The target is a bacterial Activator of Hsp90 ATPase homologue 1/2-like C-terminal domain-containing protein.

Target sequence: MTTFSTKRAIPASPSSVFAAFQNPDRLARWWGPHGFTNTFETFEFQPGGKWVFSMHGPDGKTYPNESMFVSIVPNSEIVIRHVCQPHFQLTITLQEHPAGTLLAWEQAFDDDSVANAIRHIVETANEQNLDRLCAEVQSDALSAS

Starting antibody Fv: VH: QVQLVQSGAEVKKPGSSVKVSCKASGGTSDNLLISWVRQAPGQGLEWMGWIFININIANYAQKFQGRVIITADESSNTAYMELNSLKSEDTAVYYCAKVSYEYSDDSDSDTDYYLGIWGQGTMVTVSS VL: DIVLTQTPLSLPVSLGDQASISCRSSQSLVDDDGNNVLHWYLQKPGQSPKLLIYKASNRASGVPDRFSGSGSGTDFTLKISRVEAEDLGVYFCSQSLENAEYTFGAGTKLELK

Backbone model:
Amino acid sequence: MTTFSTKRAIPASPSSVFAAFQNPDRLARWWGPHGFTNTFETFEFQPGGKWVFSMHGPDGKTYPNESMFVSIVPNSEIVIRHVCQPHFQLTITLQEHPAGTLLAWEQAFDDDSVANAIRHIVETANEQNLDRLCAEVQSDALSAS
Amino acid sequence: QVQLVQSGAEVKKPGSSVKVSCKASGGTSDNLLISWVRQAPGQGLEWMGWIFININIANYAQKFQGRVIITADESSNTAYMELNSLKSEDTAVYYCAKVSYEYSDDSDSDTDYYLGIWGQGTMVTVSS
Amino acid sequence: DIVLTQTPLSLPVSLGDQASISCRSSQSLVDDDGNNVLHWYLQKPGQSPKLLIYKASNRASGVPDRFSGSGSGTDFTLKISRVEAEDLGVYFCSQSLENAEYTFGAGTKLELK
Repeated sequence: MTTFSTKRAIPASPSSVFAAFQNPDRLARWWGPHGFTNTFETFEFQPGGKWVFSMHGPDGKTYPNESMFVSIVPNSEIVIRHVCQPHFQLTITLQEHPAGTLLAWEQAFDDDSVANAIRHIVETANEQNLDRLCAEVQSDALSAS
Repeated sequence: QVQLVQSGAEVKKPGSSVKVSCKASGGTSDNLLISWVRQAPGQGLEWMGWIFININIANYAQKFQGRVIITADESSNTAYMELNSLKSEDTAVYYCAKVSYEYSDDSDSDTDYYLGIWGQGTMVTVSS
Repeated sequence: DIVLTQTPLSLPVSLGDQASISCRSSQSLVDDDGNNVLHWYLQKPGQSPKLLIYKASNRASGVPDRFSGSGSGTDFTLKISRVEAEDLGVYFCSQSLENAEYTFGAGTKLELK
């Protein structure tokens, strides 16, 4: 099992970061690499809940996506099962940190040959996705002031 | 075993586009990785890109970025390579090839990839 | 960018000769598991390329044992112990070290004297 791991220090509390996942309007704004937008069909943010949506790429193509929330620990952990291809489980962990939150992103693929071939695409996409999360969290903090 | 059958030869004018198909049959694979390689007359092999048919994720060689579009149809197990703005130097035989791989261990280590099964080739002639 | 340099570009032989073809990489082709991700293909006239050797030294299914591959790191060799008429054609080395992206050598034409 091939796992892609990254970490990000986010200058916001774990509850502020968690809220960016929990709110479907916010999640739709930041999910995916640069240039992607999202249209949610189903968003059941609870353990065993379904997450069915379409990602719209900068290439003009639409990519259907189907996931399930395996577990959710408020302000602490979100485990997502990607049930369409490619098959993976994503574990997001939030820890309080002097700089705000230390987010851990761990993406475990079922098929190593798939993971290894797409590594360069996925690792870049994950960093862009985290850049967008950081921007979303900081934008909301400014609005709340 | 898996067999790759490509669409027939094409004659095109400069400035037009061509779309070559590659149908995979005879296997049961969830994640079929297809590479596209071309060969100009009397020249060597040039990798153009690949696609995972079931995932619809493509990767392109830098030389072809912006001119080539590689797509797939999951229901027919078919990959497509479309090359736009054709020039006379695009005259070549275009091959699809199934990427074969070996899983080397149960860690995050690299998988070894090689082009194990090749289509018959599609001659594309670009002439005025 | 990984560059593969093949020598010679043309190799005239008589049937029954031993033949040796070299492929040199600009970078080490050793992956994290210690495998040499260099492969050899034969393209006979009018045919698609066919895999001969994968991971430097492993013969593909149906390839006769007169073909052998060796080498590691940056220097690799394909040998044919006794050339037969069916062995004539162009031999390519290729590498696939990362992301299933391929680079090919320029080819070595094995031809009759």

Every structure and binding outcome here is a computed prediction, not a measurement.

The predicted verdict on H:F52L with H:D108E is sharply reduced binding. (H: and L: mark the heavy and light chains, each numbered sequentially; target residues have no prefix.) In the starting design, our first reference, H:F52 rests against V114, A117 and I118 on a target helix, while H:D108 only grazes the target. The variant cannot be placed reliably. Leucine may cover that hydrophobic patch less well, though either edit could be responsible.

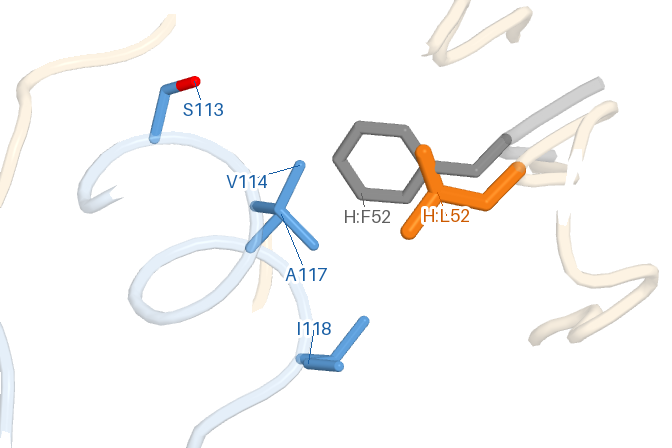
H:F52L near S113, V114, A117 and I118, with the old side chain gray, the new one orange and target residues blue. Here and below, any dashes link polar atoms that lie close in one sampled model; the text counts only contacts that most of the models share.

With H:Y113S in place, the binder is predicted to hold the target far more loosely. The tyrosine lies across S113, N116 and A117, hydrogen bonding to the backbones of S113 and A117. No dependable pose emerges for serine, which is probably too short to do either job.

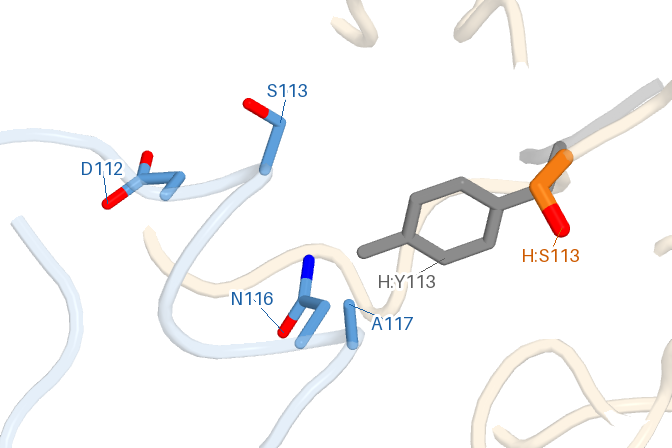
H:Y113S beside target residues D112, S113, N116 and A117.

The H:Y113F variant underperforms the reference in predicted binding. Phenylalanine keeps the ring but lacks the hydroxyl for those backbone hydrogen bonds. Its pose is also uncertain, but the milder loss compared with serine suggests that the ring itself is useful.

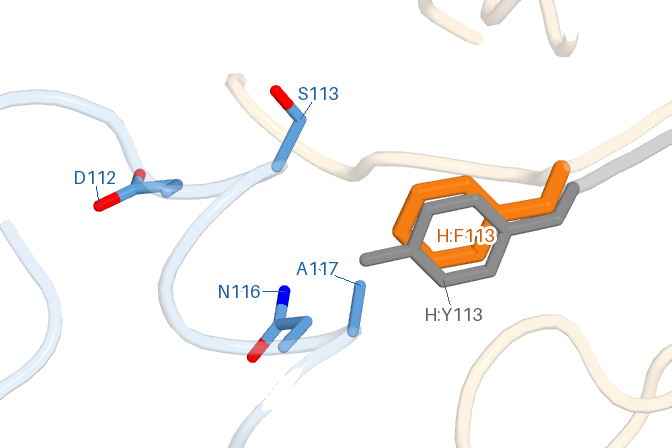
H:Y113F beside target residues D112, S113, N116 and A117.

Here's what H:Y101K with L:N99D does: it greatly lowers predicted affinity. H:Y101 sits against S113, and L:N99 touches and hydrogen bonds to H120. Both edits put charge at previously neutral contacts, which may be costly to bury, but there is no trustworthy pose to check.

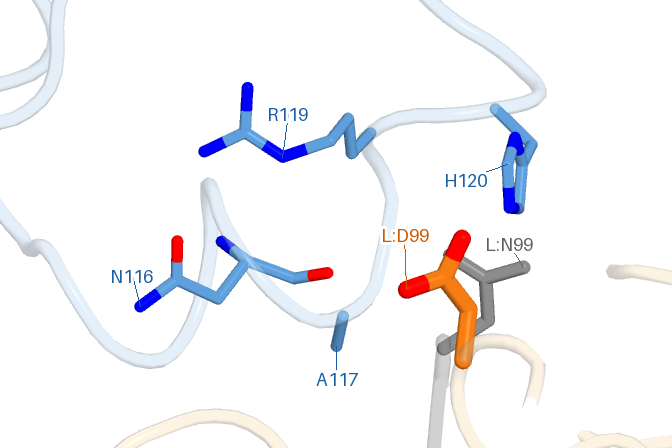
L:N99D near N116, A117, R119 and H120.

Following H:N56G and H:Y103T, the modeled complex is more stable, and this variant becomes the reference. H:N56 only brushes Y63, and glycine makes no lasting contact in this model. H:Y103 skims D112, while threonine skims D112 and S113. These faint contacts don't explain the gain.

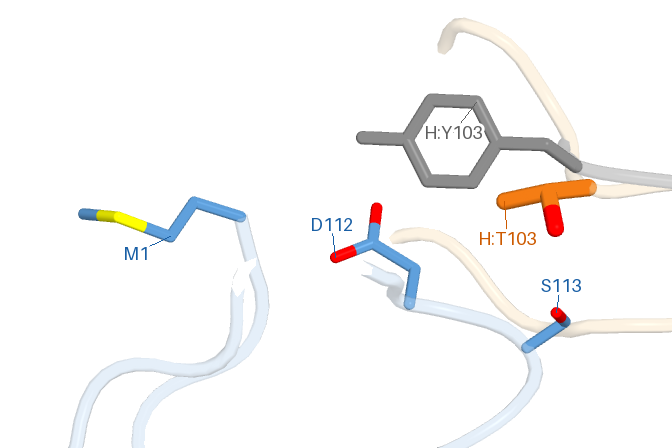
H:Y103T near M1, D112 and S113.

The computed verdict on H:I57W is much weaker binding. Isoleucine nestles against I118, and the tryptophan variant finds no convincing pose. Both side chains are hydrophobic, so the likely trouble is the size or shape of the indole.

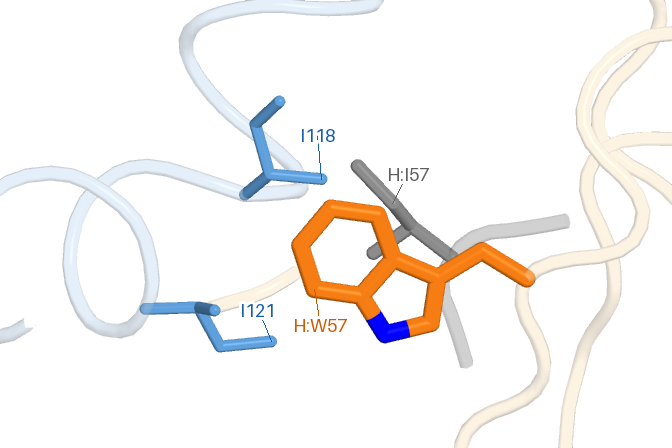
H:I57W alongside I118 and I121.

Once H:N31Y and H:D108S are made, the binder is expected to grip much more loosely. H:N31 hydrogen bonds to Q85 and leans on V114, whereas H:D108 has no steady partner in this reference. That hints at tyrosine outgrowing a small polar site, although the edits are not separated and the new geometry is unclear.

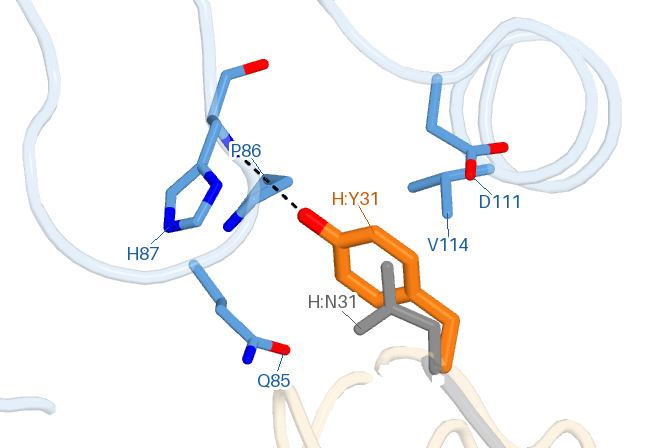
H:N31Y among Q85, P86, H87, D111 and V114.

The H:I55N and H:Y113D variant falls far short of the reference in predicted binding. H:I55 covers Q85, P86 and V114, while H:Y113 meets A117 and bonds to the helix backbone. The new contacts are uncertain, but both edits trade nonpolar surface for small polar groups that plausibly prefer water.

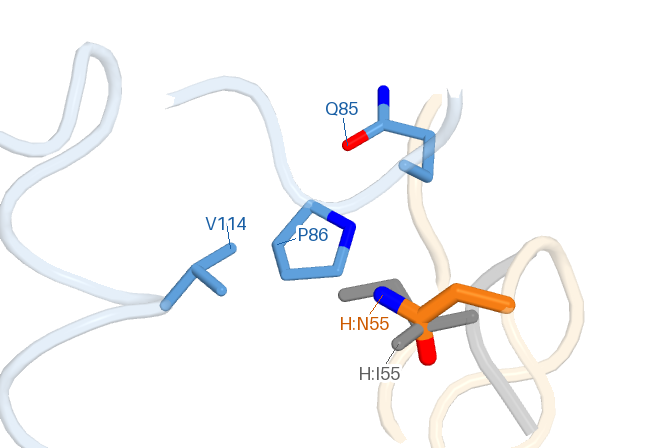
H:I55N near Q85, P86 and V114, with the variant overlaid on the earlier design's pose.

What H:W50L and L:N99Y do together is cut predicted affinity steeply. The broad ring of H:W50 spans A117 and I118, and L:N99 bonds to H120. Leucine offers less surface and tyrosine has a different reach, so either could hurt; the variant has no reliable placement.

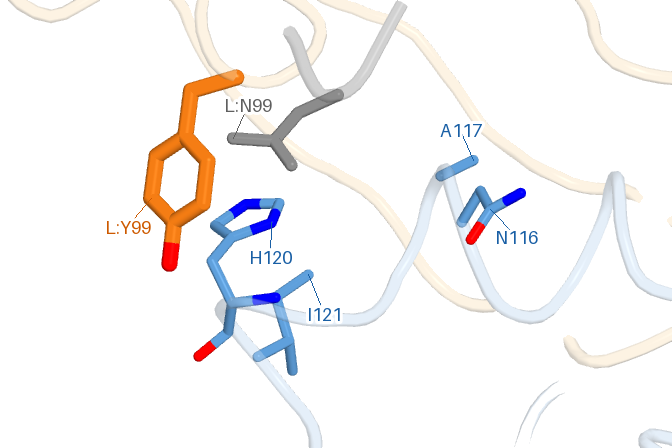
L:N99Y near N116, A117, H120 and I121, with the variant overlaid on the earlier design's pose.

After H:I55F and H:Y113F, the complex is predicted to be more stable, and both edits carry forward. H:F55 stays against Q85 and P86, though not V114 in this model. H:F113 gives up the backbone hydrogen bonds but lies against S113 and N116 as well as A117. Elsewhere, the H:D108 backbone gains a hydrogen bond to T2, and H:I57 leaves I118.

Since H:Y113F alone hurt the starting design, the new ring at H:55 may be compensating. The reference has also changed since then, however, so neither edit can claim the credit.

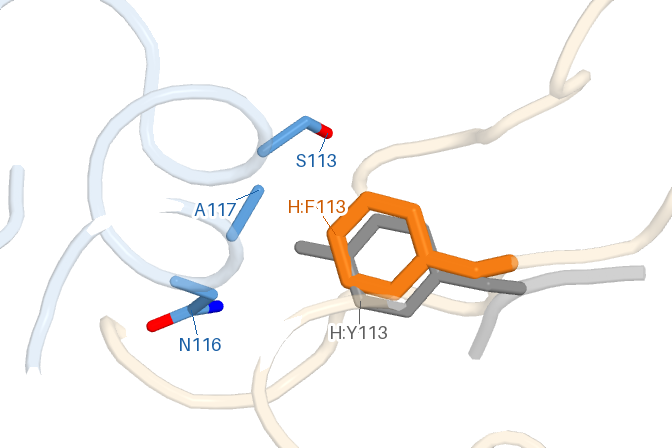
H:Y113F beside target residues S113, N116 and A117.

For H:D108P with L:N99Y, the predicted verdict is reduced binding. Proline removes a negative charge near D112, but also loses the hydrogen bonds to M1 and T2. L:Y99 leaves H120 for N116 and R119, hydrogen bonding to the latter, and H:W50 picks up I121. The new contacts apparently fail to repay the lost ones.

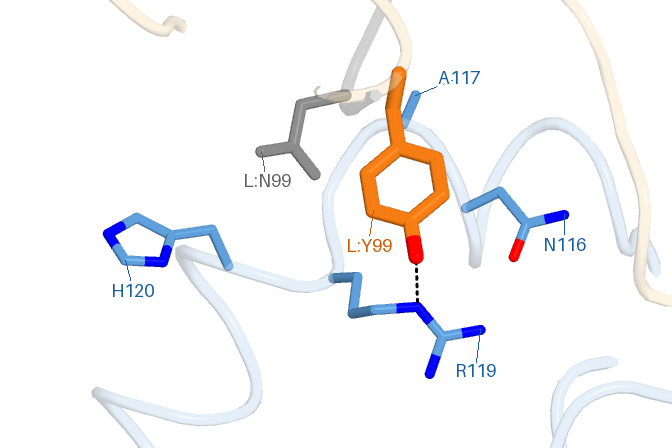
L:N99Y near N116, A117, R119 and H120.

With H:N59F and H:S107N installed, the modeled binder holds the target more loosely. Phenylalanine turns a glancing contact with I121 into real packing, while H:107 loses its faint touch on D112. Those changes don't readily explain the drop, though the ring cannot offer the hydrogen bonds that asparagine can.

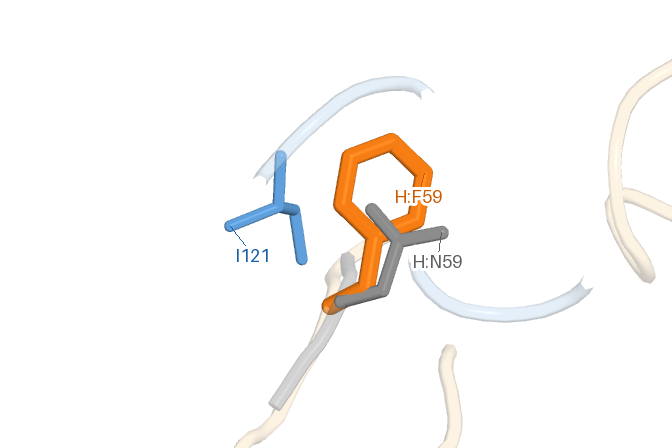
H:N59F next to I121.

The H:Y101L variant outperforms the reference in predicted binding and takes its place. Leucine sits against S113 just as tyrosine did, and the H:D108 backbone bond to T2 disappears. The contacts show no clear source for the gain, but this site seems to need neither a ring nor a hydroxyl.

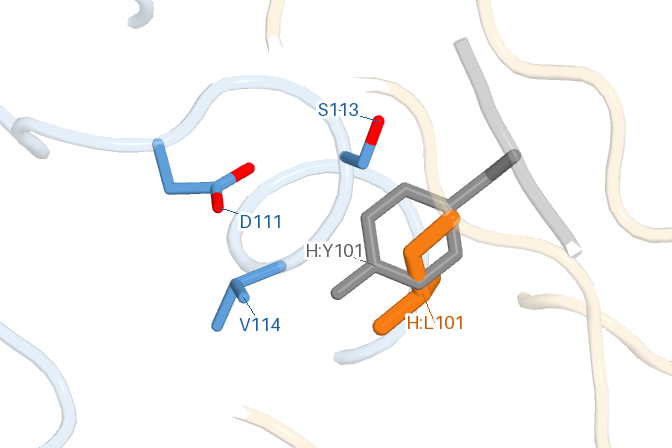
H:Y101L near D111, S113 and V114.

Here's the effect of H:F55T with H:G56D: computed affinity falls a long way. Threonine keeps Q85 but loses P86 and V114, and aspartate loses the backbone hydrogen bond that H:G56 makes to K61 in this reference. The binder shifts, with H:N31 leaving V114 and H:F52 losing I118 while gaining S113. H:I57 now meets P86 and L:E98 meets H120, but these seem poor substitutes for the original hydrophobic fit.

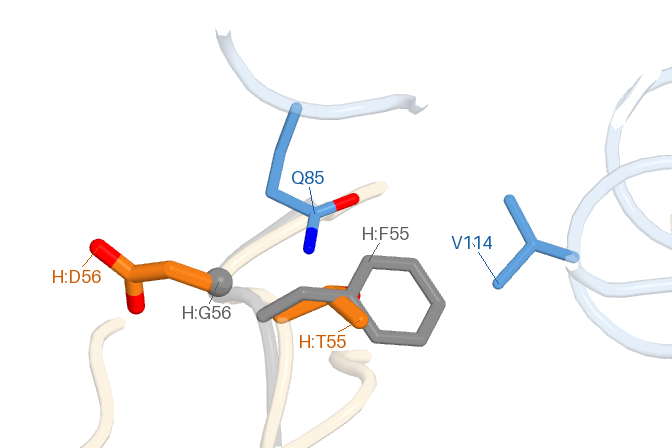
H:F55T and H:G56D near Q85 and V114, with the old binder overlaid on the new pose.

Following H:N59Y, the predicted complex is less stable. In this reference, asparagine touches I121 and hydrogen bonds to H120. Tyrosine keeps only I121, and new hydrogen bonds from H:T111 to S113 and from L:N99 to the N116 backbone don't make up the difference. Together with the phenylalanine variant, this suggests that a compact amide suits H:59 better than a ring.

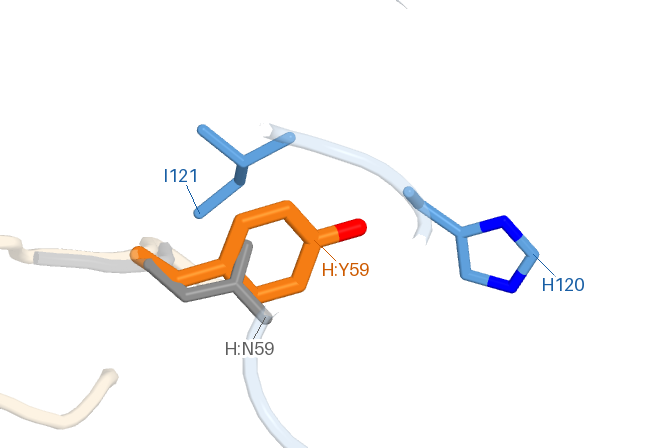
H:N59Y beside H120 and I121.

The modeled verdict on H:F55W with L:N99S is greatly reduced binding. Tryptophan keeps Q85 and P86 but swaps V114 for I118, while H:W50 gains I121. Serine bonds to the N116 backbone and lets go of H120. An oversized ring, the lost histidine contact or both could be at fault.

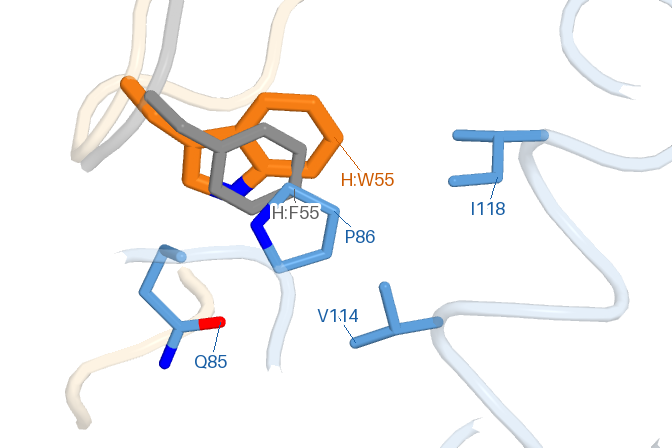
H:F55W among Q85, P86, V114 and I118.

The best design overall carries H:I55F, H:N56G, H:Y101L, H:Y103T and H:Y113F. It is predicted to bind far better than the start, with a confidently modeled interface.

Final sequence: VH: QVQLVQSGAEVKKPGSSVKVSCKASGGTSDNLLISWVRQAPGQGLEWMGWIFINFGIANYAQKFQGRVIITADESSNTAYMELNSLKSEDTAVYYCAKVSLETSDDSDSDTDFYLGIWGQGTMVTVSS VL: DIVLTQTPLSLPVSLGDQASISCRSSQSLVDDDGNNVLHWYLQKPGQSPKLLIYKASNRASGVPDRFSGSGSGTDFTLKISRVEAEDLGVYFCSQSLENAEYTFGAGTKLELK

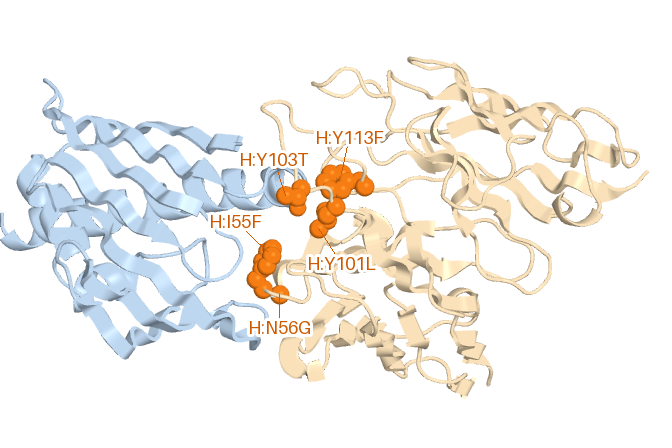
The whole final complex, with the target pale blue, the binder pale orange and side chains that differ from the start as orange spheres.

For this target, the predictions favor aromatic cover over one helix and a neighboring loop. H:W50 and H:F52 share A117 and I118, H:F52 and H:F55 share V114, H:F55 extends over Q85 and P86, and H:F113 lies on N116 and A117. Against S113, leucine at H:101 does better than tyrosine, the only gain traced to a single edit.

Around those rings, they favor compact residues: asparagines at H:59 and L:99 to hydrogen bond with H120, another at H:31 beside V114, and glycine at H:56, whose backbone reaches K61. H:S109 bonds to N116, though alternatives there are untested.

The predictions argue against small polar residues at H:55 or H:113, leucine at H:50 or H:52, tryptophan at H:55 or H:57, rings in place of the three asparagines, serine at L:99, and new charges at H:56, H:101 or L:99. Most of those warnings come from paired edits, so the firmest are the ones tested alone: avoid serine at H:113, tryptophan at H:57 and tyrosine at H:59.